Minibinder variants against a bacterial winged helix DNA-binding domain-containing protein

Target sequence: MTAPAFDETIHAPLRLKACVQLSTVQQMAFSALRDDLRVADSVLSKHLKTLAEAGYVTLDRPTGQGGRPRTWVSLTKEGRRALAGHLAALEEMVTATRAAPPVT

Starting binder sequence: SNINLDRLIERLEGVIDKYKSRMTANELLDAKIIYAIIMLLATDGKEPDDIYEYLMREFGGALSPLQKRVLREMYEAAVEVEEEAKAEAAAAQ

The predicted pose of the binder on its target:
């Protein structure tokens, strides 16, 4: 179990959703992630750049088959750990609130 | 602001439960993210109006009509919880 660690990069709602979606697969096409998030290409690109600069995602455009190259997005090992820590921090906040009500 | 966080948890879970059967899996994820962000910002002392404006600005364009309704109801619940806390504090003066 990953120790709770709030992460300011992940806490933004679109970045949190992106990380959660990416955590369910090994990789996801940029267009599939964009459609799941319901945002424009430029909005997703900006958020993925932020996540990549933090070391949490990688983008890969494999060379090969004809047609338009696809960009694949993956959550790195560090990104998976950071997401798990962030989610644990949110759960701990809720649990601590319920477990220690003021009693006077 | 001084929101009763335990009361807020109860109210926000109630909103999710109210709409859960009408949500797709993607919409349920939206609702859970909204819930987590509201709790984070409320714990940090942010006012319900500021929380709503933040979520509409940063997430609103990505929300379905159903999820915008869920966000609105969670916001209204947070306002009510804040008003309850203010009324309790005033009565204790």
């Amino acid at each position: 179990m990953t120790a709770p660690a709030f992460d300011e990069t992940i806490h933004a709602p679109l970045r949190l959703k992106a990380c959660v979606q990416l955590s369910t697969v090994q990789q996801m096409a940029f267009s599939a992630l964009r459609d799941d998030l319901r945002v424009a290409d430029s909005v997703l690109s900006k958020h993925l750049k932020t996540l990549a600069e933090a070391g949490y995602v990688t983008l890969d455009r494999p060379t090969g088959q004809g047609g338009r190259p696809r960009t694949w997005v993956s959550l790195t090992k560090e990104g998976r750990r950071a997401l798990a820590g962030h989610l644990a921090a949110l759960e701990e906040m809720v649990t601590a609130t319920r477990a220690a009500p003021p009693v006077t | 602001s001084n929101i009763n966080l335990d009361r807020l948890i109860e109210r926000l879970e109630g909103v999710i439960d109210k709409y859960k059967s009408r949500m797709t899996a993607n919409e349920l994820l939206d609702a859970k993210i909204i819930y987590a962000i509201i709790m984070l910002l409320a714990t940090d002392g942010k006012e319900p109006d500021d929380i709503y404006e933040y979520l509409m600005r940063e997430f609103g364009g990505a929300l379905s009509p159903l999820q915008k309704r869920v966000l609105r109801e969670m916001y209204e619940a947070a306002v009510e919880v804040e008003e309850e806390a203010k009324a309790e504090a005033a009565a204790a003066q």

All structures and effects on binding described here came from computational prediction, not from laboratory measurement.

Design 1. With I37L and F59N, the binder was predicted to hold the target less firmly than the starting sequence, which remained the working design. Binder F59, in helix 3, had rested against target P13, L14 and K17, while I37 in helix 2 had grazed target H11. The variant could not be placed reliably. Asparagine probably covered that patch less well than an aromatic ring, but the swaps were not tested separately.

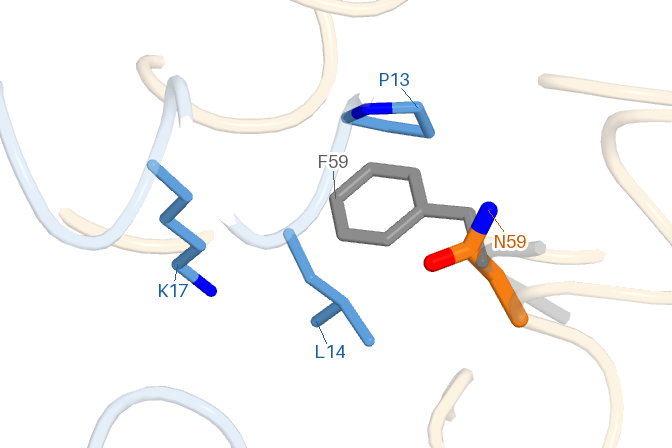
F59N laid onto the earlier pose, with the old side chain in gray, the new one in orange, and target P13, L14 and K17 in blue. Here and below, any dashes link polar atoms that lie close in one sampled model; the text counts only contacts that most of the models share.

Design 2. Once I33Y was in the sequence, predicted affinity was lower. Binder I33, in helix 2, had nestled among target P13, L16 and K17. No dependable pose emerged with tyrosine, whose ring may have been too large for that space.

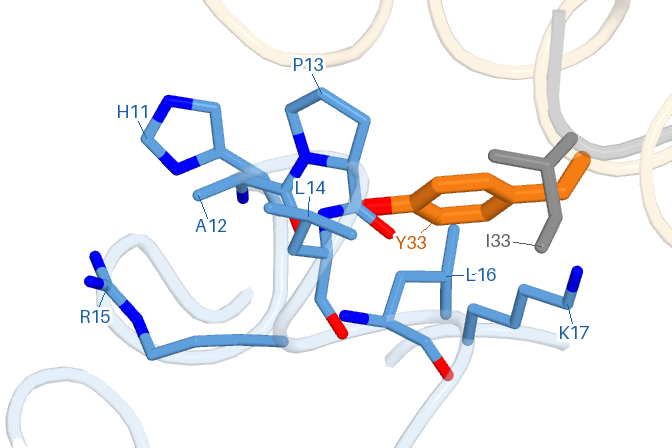
I33Y laid onto the earlier pose, beside target residues H11 through K17.

Design 3. Y54F on the binder brought modelled binding down against the working design. Binder Y54, in helix 3, had leaned on target P13, and the variant's position was uncertain. Phenylalanine lacks only the hydroxyl, which suggested a role for that group, though the contacts did not reveal one.

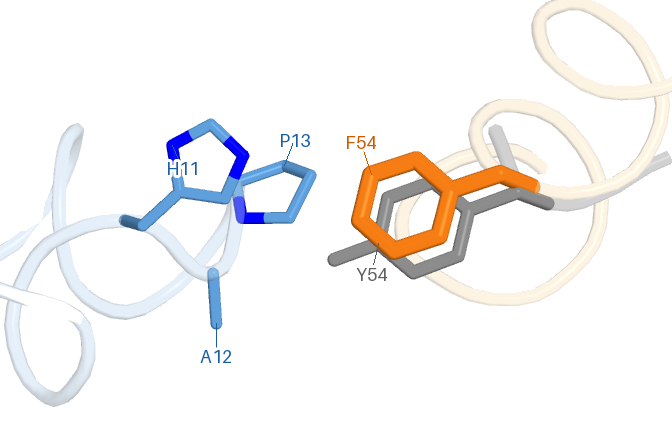
Y54F with target H11, A12 and P13.

Design 4. With E13L and F59L, the binder was expected to grip the target less firmly. Binder E13, in helix 1, had formed a salt bridge with target R98, which leucine cannot make, and F59 had covered target P13, L14 and K17. The new contacts were unresolved, and either the lost charge or the lost ring could have been responsible.

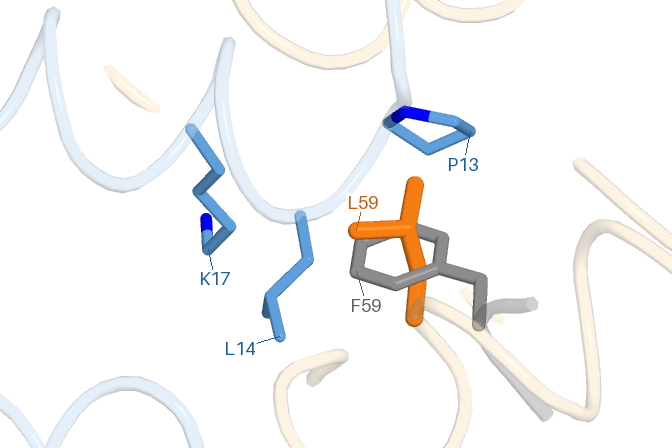
F59L with target P13, L14 and K17.

Design 5. Once I9Q was introduced, computed affinity fell. Binder I9, in helix 1, had lain against target T97 and R98. The variant had no trustworthy pose, but a polar amide was plausibly a poorer match for the nonpolar parts of those side chains.

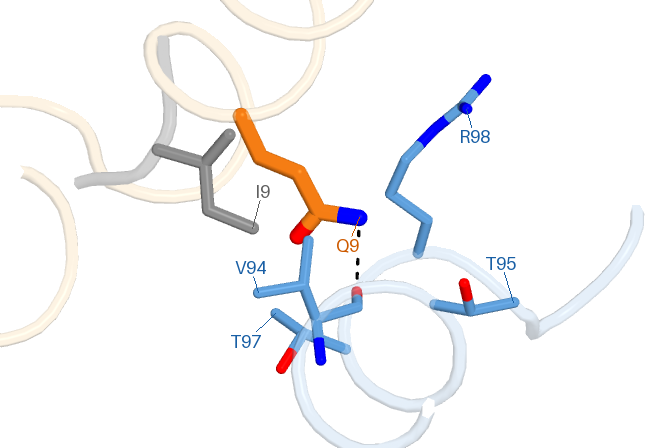
I9Q with target V94, T95, T97 and R98.

Design 6. L5N and Y54M on the binder left predicted binding below that of the working design. Binder L5, in helix 1, had only brushed target T97, whereas Y54 had sat against target P13. The complex could not be modelled with confidence. Aromatic rings often stack well on proline, so losing the tyrosine may have mattered, though L5N could also have contributed.

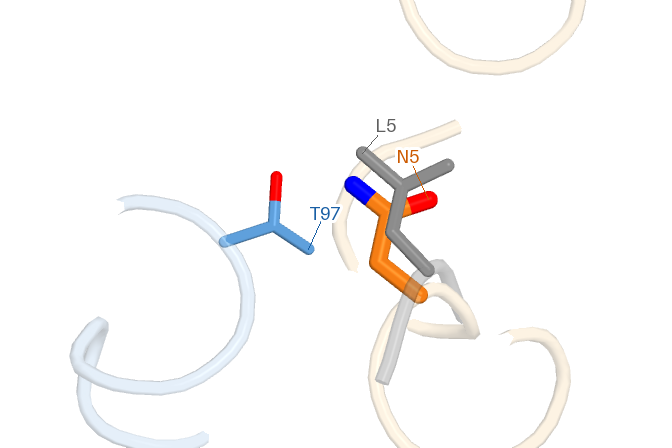
L5N with target T97.

Design 7. With I9Y, the binder's predicted hold on the target was weaker. It was unclear whether tyrosine kept the isoleucine's contacts with target T97 and R98, since the binder's placement was doubtful. Together with I9Q, this suggested a preference for a compact, nonpolar side chain here.

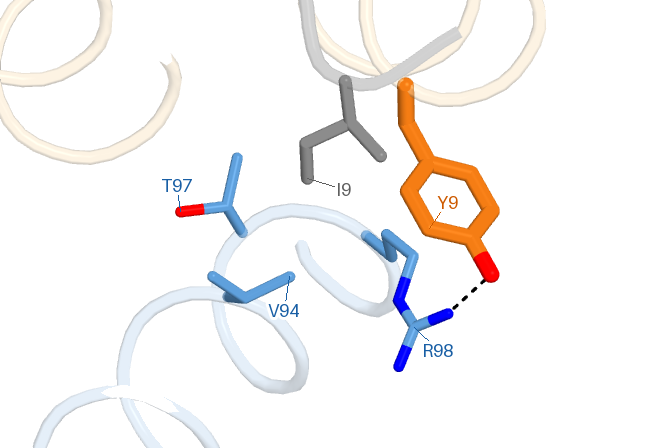
I9Y with target V94, T97 and R98.

Design 8. Once M39Y was in place, expected affinity was lower. Binder M39, in helix 2, had made only glancing contact with target M93, and the variant gave no reliable pose. That light contact explained little, although a rigid ring may have fitted less easily than flexible methionine.

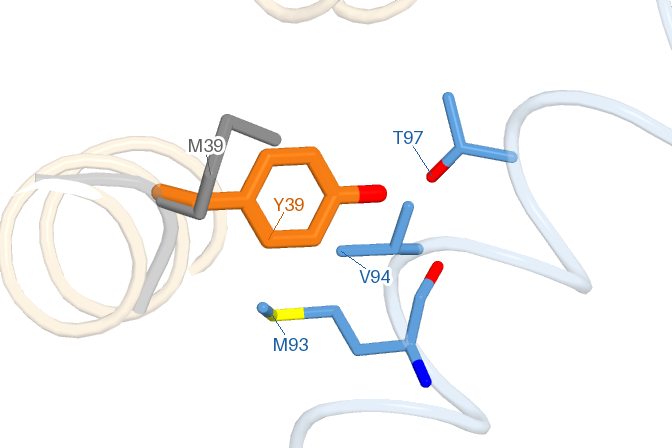
M39Y laid onto the earlier pose, near target M93, V94 and T97.

Design 9. Y35D and S64R on the binder sent predicted binding far up, and this became the working design. In helix 2, binder Y35 had skimmed target V94, while D35 had no lasting target contact. In a binder loop, S64 had just reached target R38, and R64 lay against it despite their shared positive charge. Elsewhere, binder I37 settled onto target H11, and binder N26 lost its hydrogen bond to target Q21. Arginines can stack on one another, but these contacts did not readily explain so large a gain, and neither swap was tested alone.

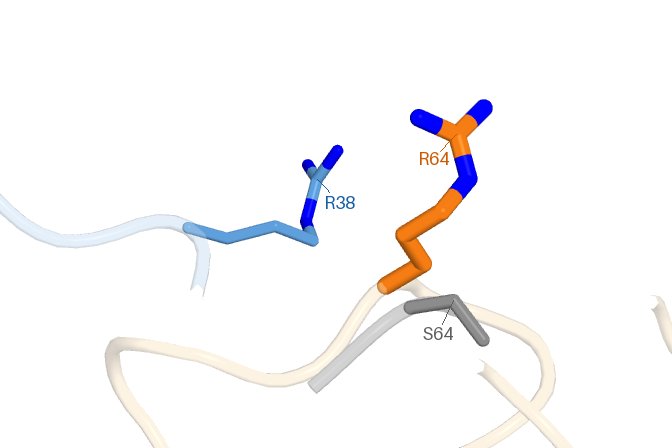
S64R with target R38.

Design 10. With L29N and Y54L, the binder was predicted to hold the target far less firmly. Binder L29, in helix 2, had fitted against target K17, V20 and Q21, and Y54 against target P13. No credible pose remained. Removing a nonpolar side chain at one site and a ring at the other may have loosened both.

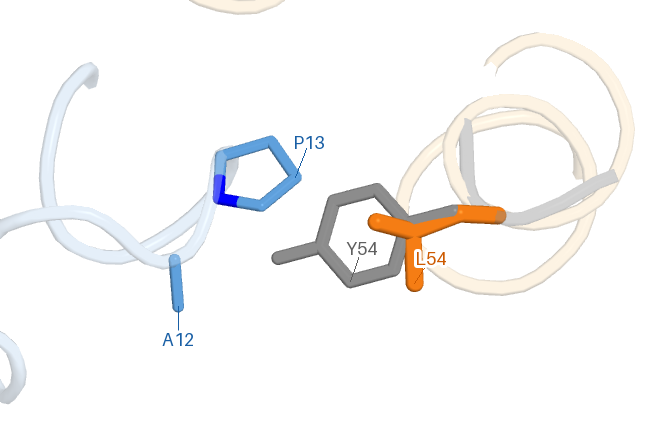
Y54L laid onto the earlier pose, beside target A12 and P13.

Design 11. Once L40W was in the sequence, predicted affinity was much higher, and the swap was kept. Binder L40, in helix 2, had contacted target F6, H11 and M93, and W40 met the same residues. The broad indole ring probably filled this largely hydrophobic site more completely. The gain came even though binder L5 lost contact with target T97.

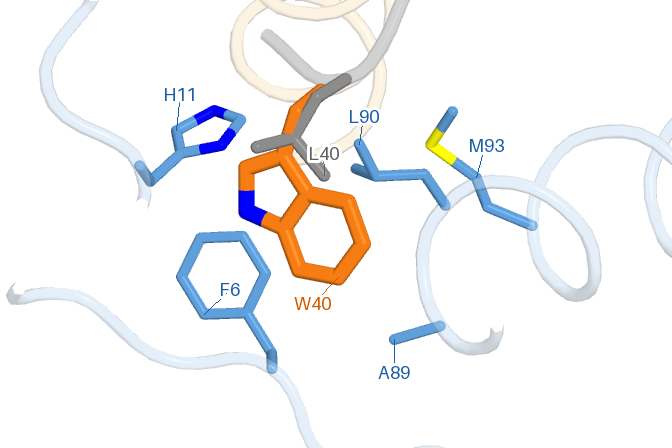
L40W with target F6, H11, A89, L90 and M93.

Design 12. L41D on the binder moved computed binding up, and the swap joined the working design. Binder L41, in helix 2, had no consistent partner on the target, whereas D41 formed a hydrogen bond with target H11, a likely source of the gain. Binder L5 also regained target T97, N26 recovered its hydrogen bond to target Q21, and M39 met target V94, while I9 parted from target R98.

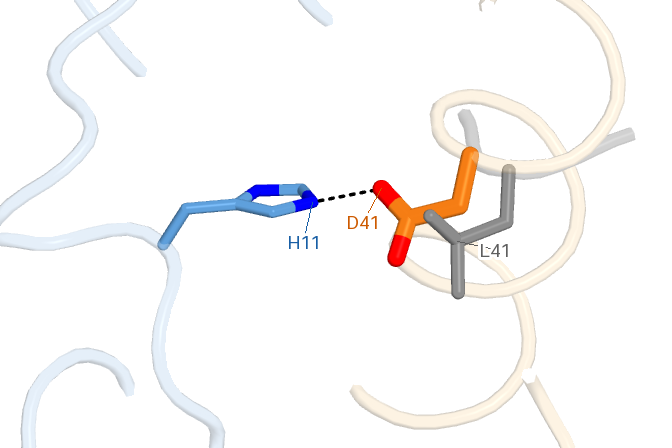
L41D with target H11.

Design 13. With A36L and D41E, the binder was modelled as holding the target about as firmly, and neither swap was kept. Binder A36, in helix 2, had lightly touched target H11 and L90. Leucine pressed more fully against L90, and binder E41 preserved the hydrogen bond to H11. Binder I9 and L29 also regained target R98 and Q21, respectively. The added contacts brought no evident benefit, though opposing effects of the swaps could have cancelled.

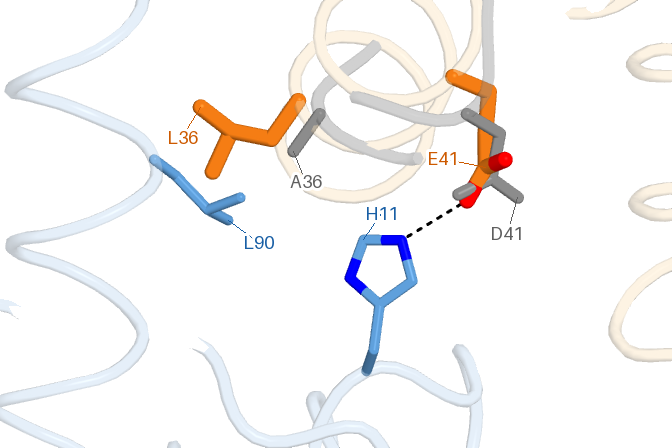
A36L and D41E with target H11 and L90.

Design 14. Once E13N and I37A were introduced, expected affinity was far lower. Binder E13 had paired with target R98, and I37 had rested on target H11 and P13. The variant could not be positioned with any certainty. Asparagine lacks the charge for a salt bridge and alanine lacks the reach of isoleucine, so either or both could have caused the drop.

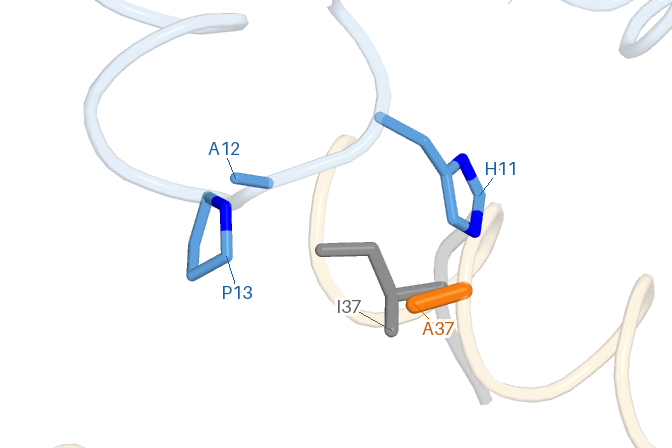
I37A laid onto the earlier pose, near target H11, A12 and P13.

Design 15. L29D on the binder took predicted binding far below that of the working design. Binder L29 had lain against target K17 and V20. The variant adopted a different pose, in which D29 formed a salt bridge with target R34. A carboxylate was probably costly to bury beside valine, and the new ion pair apparently did not make up for leaving the earlier arrangement.

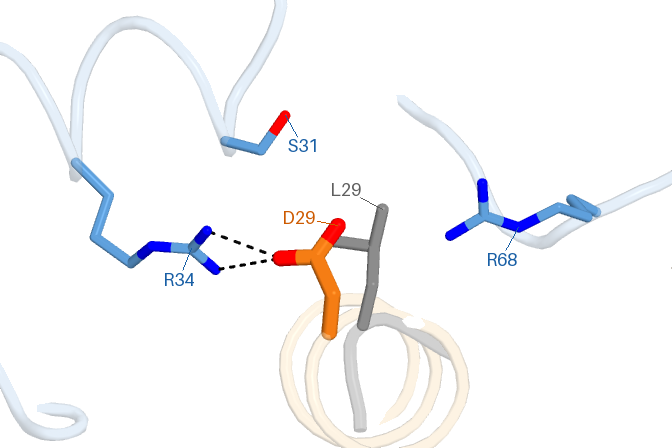
L29D with the old binder laid onto the new pose, near target S31, R34 and R68.

Design 16. With T43W and F59M, the binder was predicted to hold the target about as firmly, so the working design stood. Binder T43, in helix 2, had scarcely reached target M93, and W43 made fuller contact with it. Binder M59 covered target P13 and L14 as F59 had. Binder L5, L29 and D30 also gained packing against target M93, Q21 and K17, respectively. Methionine seemed an adequate nonpolar substitute, unless a gain from tryptophan masked a loss.

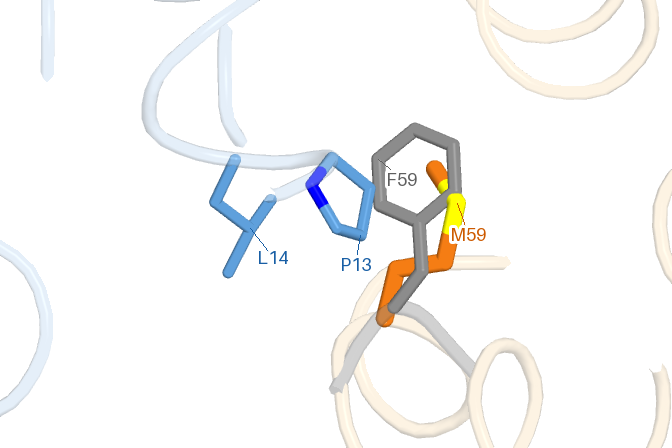
F59M with target P13 and L14.

Design 17. Once E13A and I33T were in the sequence, computed affinity was much lower. Alanine could not replace binder E13 in the salt bridge to target R98, and threonine put a smaller, polar group where I33 had met target P13, L16 and K17. No convincing pose was found, and the cost of each swap could not be separated.

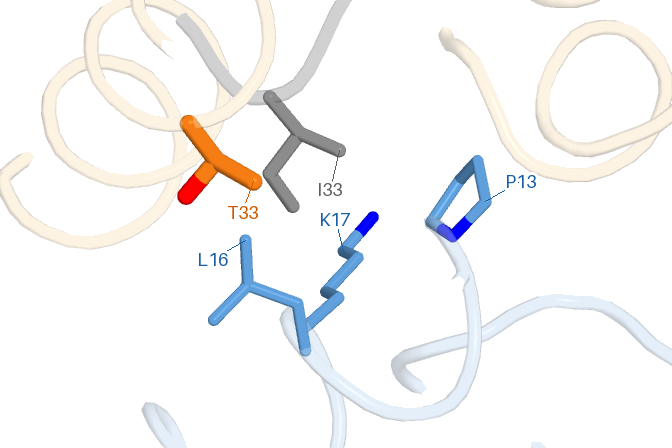
I33T with target P13, L16 and K17.

The best overall was design 12, which carried Y35D, L40W, L41D and S64R. It was predicted to bind far better than the starting sequence, and its interface was modelled with confidence.

Final binder sequence: SNINLDRLIERLEGVIDKYKSRMTANELLDAKIIDAIIMWDATDGKEPDDIYEYLMREFGGALRPLQKRVLREMYEAAVEVEEEAKAEAAAAQ

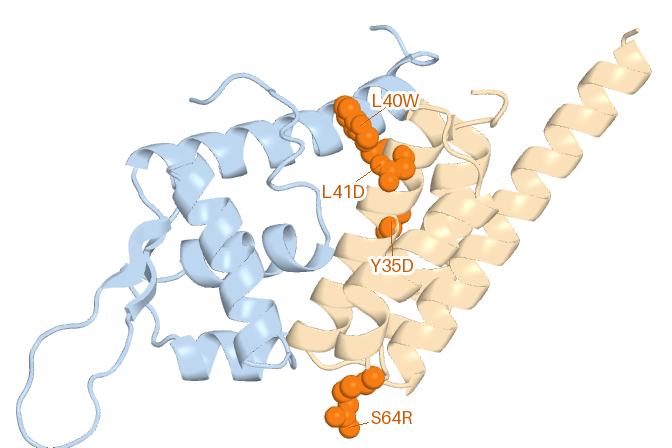
The whole final complex, with the target in pale blue, the binder in pale orange, and side chains that differ from the start as orange spheres.

The predictions favored a nonpolar core along binder helix 2. Tryptophan at position 40 gave the largest gain from a single swap, and in the final complex it lay against target F6, H11, A89, L90 and M93. Aliphatic side chains suited position 29 against target K17 and V20, position 33 against target P13, L16 and K17, and probably position 37 against target H11 and P13. On the other helices, the preferred residues were isoleucine at 9 against target V94 and T97, tyrosine at 54 against target P13, and phenylalanine, or possibly methionine, at 59 over target P13 and L14.

Around that core, the predictions favored an acidic side chain at binder position 41 to hydrogen bond with target H11, along with the binder pair D35 and R64. The best design also kept salt bridges from binder E13 to target R98 and from D30 to target K17, and hydrogen bonds from N26 to target K17, Q21 and the backbone of D36, though none of these was tested in isolation. The predictions disfavored tyrosine at binder positions 9, 33 and 39, glutamine at 9, aspartate at 29 and even phenylalanine at 54, as well as every combination that removed the charge at 13.